A nanobody against the Bacillus weihaiensis Pathogenicity locus protein

The target is the Pathogenicity locus protein of Bacillus weihaiensis, possibly a single domain of it: MKNKTPKLPLSQEQKSLLRKKKMKICDIHRLHIEEIQEIFSLTIEEAKTLKGLASFQAIPSIGYELAYKMVHLLGFYRVDQLRMKKWPDVFQQLEQTLGCWTDSCVEDQIICIIHHVNNPDSEKVWYDFTQERKEYRMKHGYPDTRPTMPWYEK

The starting nanobody, numbered sequentially along its chain, is: QVQLVESGGGLVQAGGSLRLSCAASGFNSSVWRMEWYRQAPGKEREGVAGISDSGHGTRYADSVKGRFTISRDNAKNTVYLQMNSLKPEDTAVYYCNVEVERPRRGSRDYWGQGTQVTVSA

Predicted structure:
Amino acid sequence: MKNKTPKLPLSQEQKSLLRKKKMKICDIHRLHIEEIQEIFSLTIEEAKTLKGLASFQAIPSIGYELAYKMVHLLGFYRVDQLRMKKWPDVFQQLEQTLGCWTDSCVEDQIICIIHHVNNPDSEKVWYDFTQERKEYRMKHGYPDTRPTMPWYEK
Amino acid sequence: QVQLVESGGGLVQAGGSLRLSCAASGFNSSVWRMEWYRQAPGKEREGVAGISDSGHGTRYADSVKGRFTISRDNAKNTVYLQMNSLKPEDTAVYYCNVEVERPRRGSRDYWGQGTQVTVSA
């Protein structure tokens, strides 16, 4: 995994606690939830949120906006929760939760996340999956239940 | 009736800069993803940079990272490619590609006619 610094909702006091422990913001995703609770004096739910946001952003090319969707809209707080999931199902779940269909880059990023769940050492980025998405949707289309409202009209 | 008009190409010395524009029209919606491709003589067309519908996702080919910046203006349906520190190997015809989402079927690609960029030594 790259050592990029995720965007996280940390106060200056929380950043100071990391420095006291000689830890970087990019190290948070490696901590267990209980460790996050202890270091920051957080509730379990706050620690789950922070763990999830950090963990998804540790994936190459995955930023805060998609991490937010995974954590706050879909309720995933550990990457391994996705091990048994297939990307078309996760993308469908996201669009059902949003109530709208969303742009193809979001779909490509979901594919990227699922790829990294099963290939932790991969350096592939979300745009490496654009061709796979196009081929899949050319062959299978989208479910009949796909929301008809576009994201830009919500 | 989708139309794509590239502009901003030209002749520039190595180390120079150019800004390409791709103006898109003829959409019934603003749901589109735009990418720049380039094709040098005798080579296959290659992806250079891309930007998502929302503007939050960008990508760059390794050969242009740090030198090129893609951006978009949704009000004008226009995507820009700022090309800095140009090298002779950047010489190519640059094409914009628009991917238009279709809710039931997969996306559809549209291509512009291209604009020539020539970088002299």

All structures and binding effects described here are computed predictions, and none has been measured.

What does S29F do in the nanobody's CDR1? The starting design, our first baseline, has no reliable placement on the target, so S29 has no contacts to assign. Predicted binding is essentially unchanged. The variant cannot be placed with confidence either, and the baseline stays.

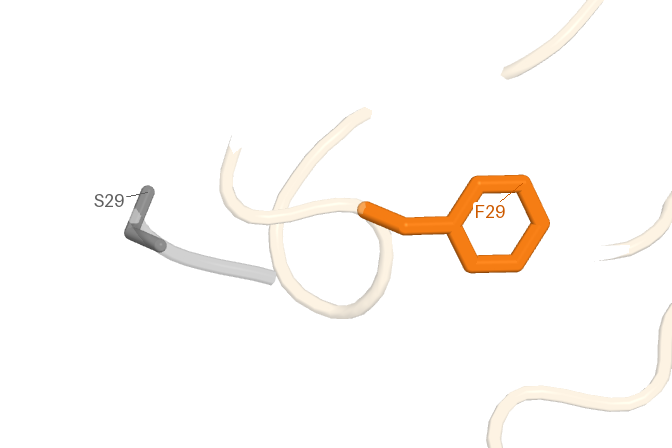
S29F with the old binder laid onto the new pose, the old side chain gray and the new one orange; target residues, blue in close-ups, are too distant to be drawn here. These views use one predicted model apiece and draw its polar contacts as dashes; the text counts only contacts that most of the models share.

What happens when E101D shortens an acidic side chain in CDR3? With the baseline unplaced, the partners of E101 are unknown. Predicted binding is improved, and this variant becomes the baseline. The nanobody now docks in a defined way, with D101 resting against target W101 and D103 and hydrogen bonding to both the backbone and side chain of target S104. The shorter reach of aspartate probably holds the carboxylate where that serine can donate to it.

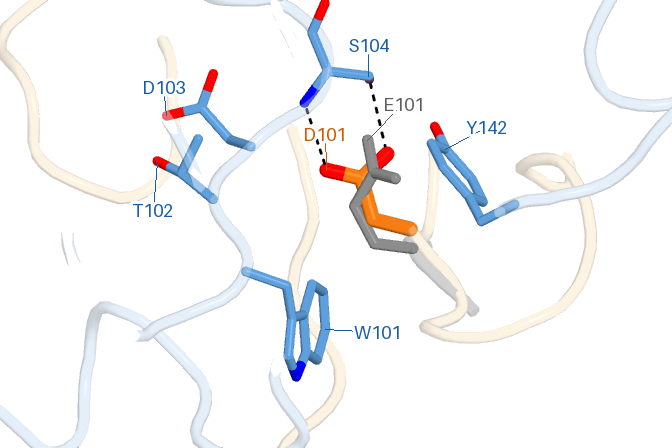
E101D with target W101, T102, D103, S104 and Y142.

How does R104F fare in CDR3? The binder's R104 pairs backbone to backbone with target Y142, hydrogen bonds to the backbone of target P143 and D144, and lies against D144. The mutation is predicted to be harmful and is not kept. The model no longer settles on a pose, perhaps because phenylalanine has no side-chain donors to offer the carbonyls of this target loop.

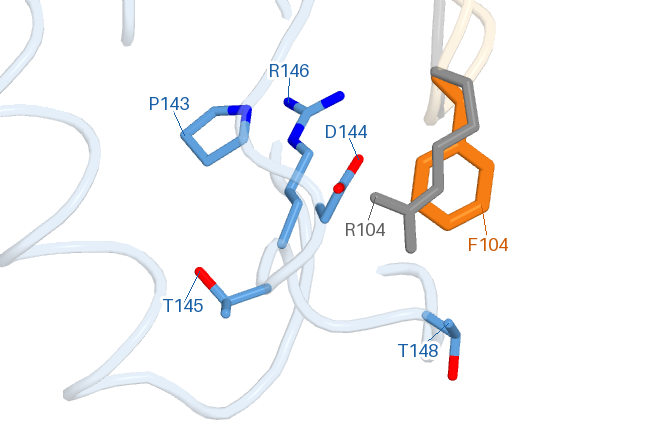
R104F with target P143, D144, T145, R146 and T148.

What about R105G, next door? The binder's R105 only grazes target Y142. Predicted binding is greatly reduced, so the arginine stays. The variant has no dependable pose, which the loss of such a faint contact does not explain. A second glycine beside the binder's G106 may leave CDR3 too flexible.

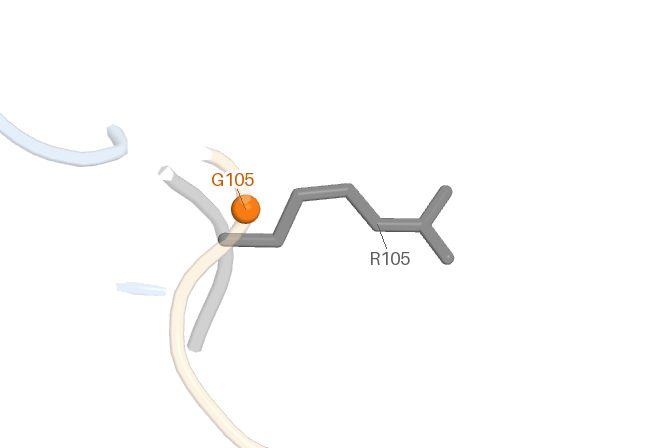
R105G, with no target residue near enough to be drawn.

What follows from G106L, which adds a branched hydrophobic side chain to CDR3? The binder's G106 makes only glancing contact with target R137. This variant is predicted to be very harmful and is set aside. Its position on the target is uncertain. There may be no room for a side chain here, or the loop may need a backbone shape that glycine adopts most easily.

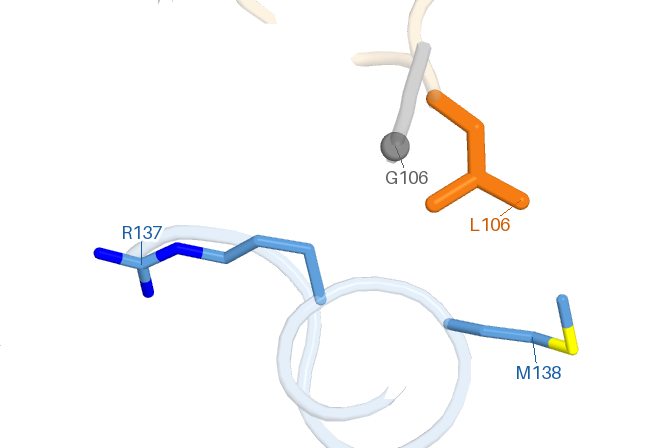
G106L with target R137 and M138.

What is the effect of S30G in CDR1? The binder's S30 brushes target Y152. The mutation is predicted to be harmless but brings no gain, so the baseline stands. G30 brushes the same tyrosine, while binder R59 loses its packing against target W126. Neither that packing nor the serine hydroxyl seems to contribute much.

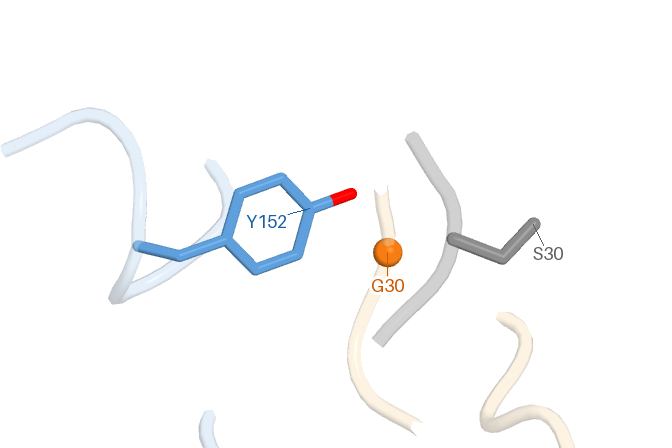
S30G with target Y152.

How does CDR3 respond to R102N? The binder's R102 lightly touches target Y142 and R146. Predicted binding is sharply reduced, and the mutation is dropped. No trustworthy pose remains. The arginine's slight contacts do not account for this, though its length or charge might help organize the loop.

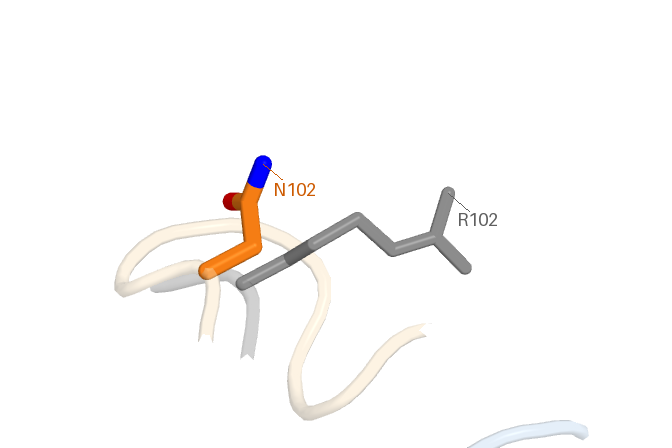
R102N, with no target residue within drawing range.

What does removing a hydroxyl with S107A do? The binder's S107, in CDR3, hydrogen bonds to R133 on a target helix. The variant is predicted to be very harmful, and serine is retained. The model cannot place the nanobody reliably. Alanine is similar in size but cannot accept a hydrogen bond from arginine, which suggests that this bond helps anchor the loop.

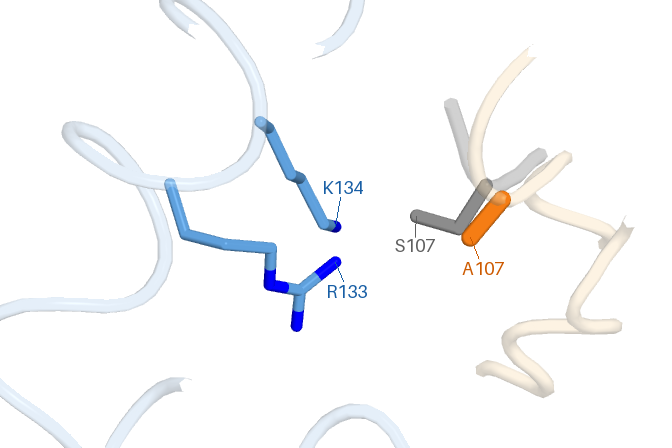
S107A with target R133 and K134.

What if the binder's G106 takes a long, charged side chain through G106R? The glycine just touches target R137. Predicted binding is again greatly reduced, and the baseline holds. The docking becomes uncertain. Repulsion from target R137 could contribute, but uncharged leucine fares similarly, so limited space or a need for glycine's backbone freedom is the likelier shared cause.

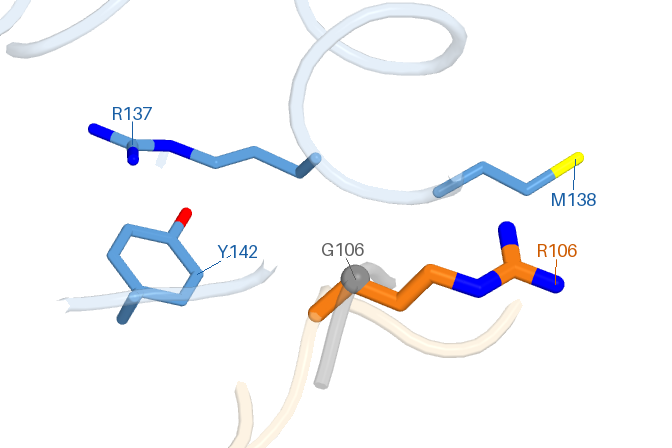
G106R with target R137, M138 and Y142.

What happens with S52F in CDR2? The binder's S52 skims target D103 and C105. Predicted binding is greatly improved, and the mutation joins E101D in the baseline. F52 packs against target C105 and W126, and binder H56 gains a hydrogen bond to target D103. Meanwhile, binder S54 loses its contact with target W151, and binder R59 loses its contact with target W126. The ring probably covers a hydrophobic patch that serine is too small and polar to fill.

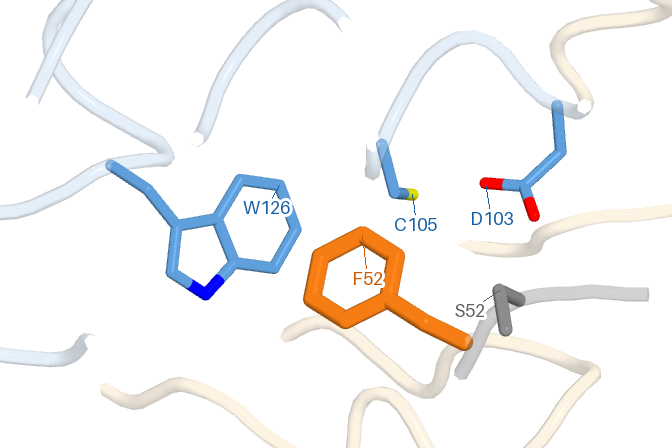
S52F with target D103, C105 and W126.

How does R104Y, an aromatic ring with a hydroxyl, fare in CDR3? In this baseline the binder's R104 keeps its backbone pairing with target Y142 and hydrogen bonds to the backbone of target D144 and R146. The mutation is predicted to be very harmful and is left out. Y104 only grazes target Y142 and T148, although binder S54 regains its packing on target W151. As with phenylalanine, a rigid ring seems a poor substitute for arginine's flexible reach and multiple donors.

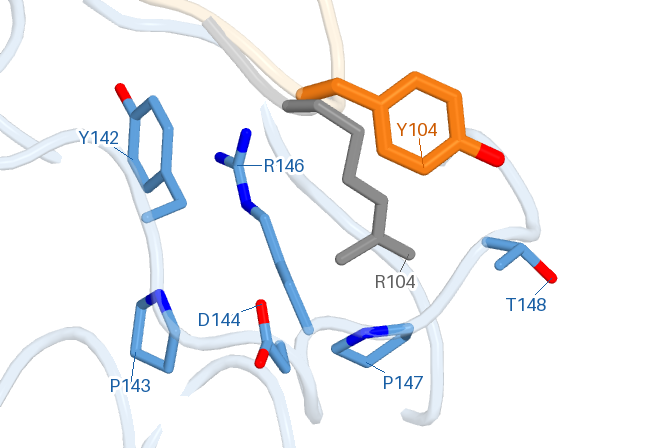
R104Y with target Y142, P143, D144, R146, P147 and T148.

What does D109G do near the end of CDR3? The binder's D109 forms a salt bridge with target K134. Predicted binding is strongly reduced, so aspartate remains. The variant lacks a well-defined pose. Losing the charge pair is the probable cause, though glycine may also loosen the base of the loop.

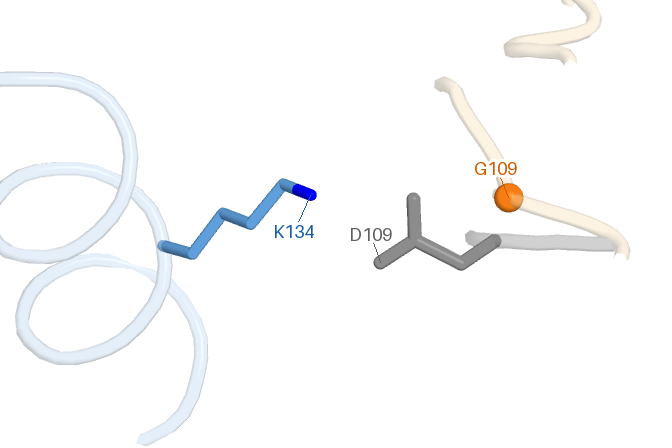
D109G, laid onto the earlier design's pose, with target K134.

What happens when R104G removes that side chain altogether? The binder's R104 hydrogen bonds to the backbone of target Y142, D144 and R146. This mutation is predicted to be very harmful, and the baseline is kept. G104 barely reaches target W101. Binder R102 and P103 lose their backbone hydrogen bonds to target R146, and binder D101 stops packing on target S104, while binder D109 gains packing on target K134. Since glycine and both aromatic residues all set the design back, the likely problem is the missing arginine, which appears to hold CDR3 against the target loop.

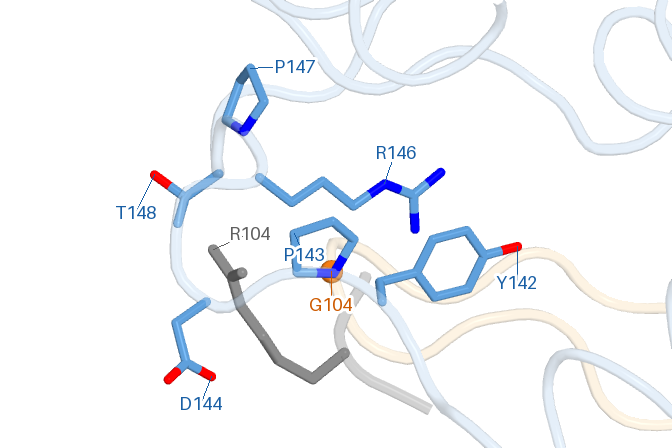
R104G with target Y142, P143, D144, R146, P147 and T148.

What comes of N28T in CDR1? The binder's N28 has no persistent contact with the target. Predicted binding is about unchanged, and the mutation is not carried forward. T28 finds no steady partner either, as fits a swap of small polar residues outside the contact surface.

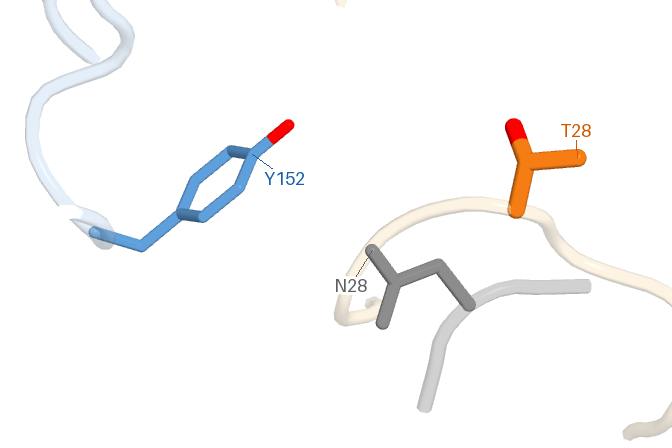
N28T with target Y152.

What does D53P do in CDR2? The binder's D53, beside F52, makes no lasting contact with the target. The mutation is predicted to be helpful and enters the baseline. P53 packs against target D103 and W151, and binder W32 gains packing on target W101 and Y152. Proline may help by offering a nonpolar ring to the tryptophan, by stiffening CDR2, or by removing a negative charge near target D103. This variant cannot separate those effects.

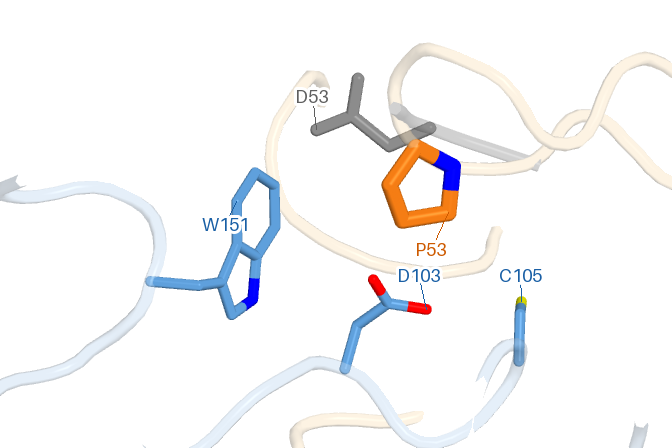
D53P with target D103, C105 and W151.

The best design overall carries E101D, S52F and D53P. Its predicted binding is greatly improved over the start, and its interface is modelled with confidence: QVQLVESGGGLVQAGGSLRLSCAASGFNSSVWRMEWYRQAPGKEREGVAGIFPSGHGTRYADSVKGRFTISRDNAKNTVYLQMNSLKPEDTAVYYCNVEVDRPRRGSRDYWGQGTQVTVSA

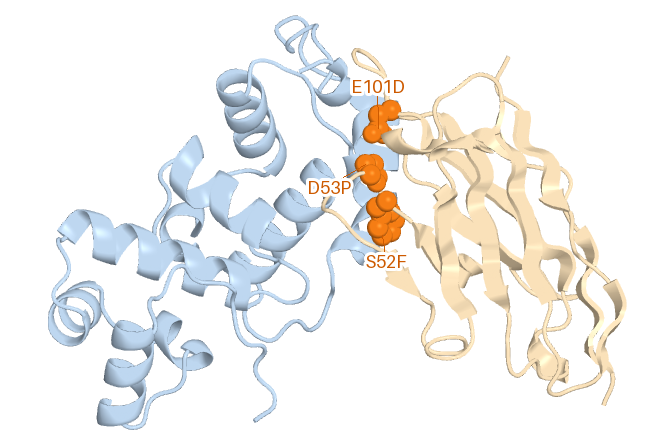
The whole final complex, with the target pale blue, the binder pale orange and the side chains that differ from the start as orange spheres.

For this target, the predictions favor nonpolar rings in CDR2: phenylalanine at binder position 52 against target C105 and W126, and proline at 53 against target D103 and W151. Binder V31 and W32 extend the packing over target W101, W151 and Y152. Around it, binder H56 hydrogen bonds to target D103 and Q109, binder R33 forms a salt bridge with target D108, and binder E99 forms one with target R133. These five supporting residues are not mutated here, so their individual value is untested.

In CDR3, the predictions favor precise polar contacts: a short acid at binder position 101 for target S104, serine at 107 for target R133, and aspartate at 109 for target K134. They favor arginine at 104 along the target loop around Y142, although the final model shows only its backbone bond. Binder R102, R105 and G106 also appear worth keeping, despite their light contacts when tested.

The changes to avoid, by these predictions, are aromatics or glycine at binder position 104, bulky side chains at 106, shortening the arginines at 102 and 105, and stripping the polar groups from 107 or 109. The mutations tried at 28 and 30 make little predicted difference, and neither does the one at 29, though it is tested only before the nanobody has a defined pose.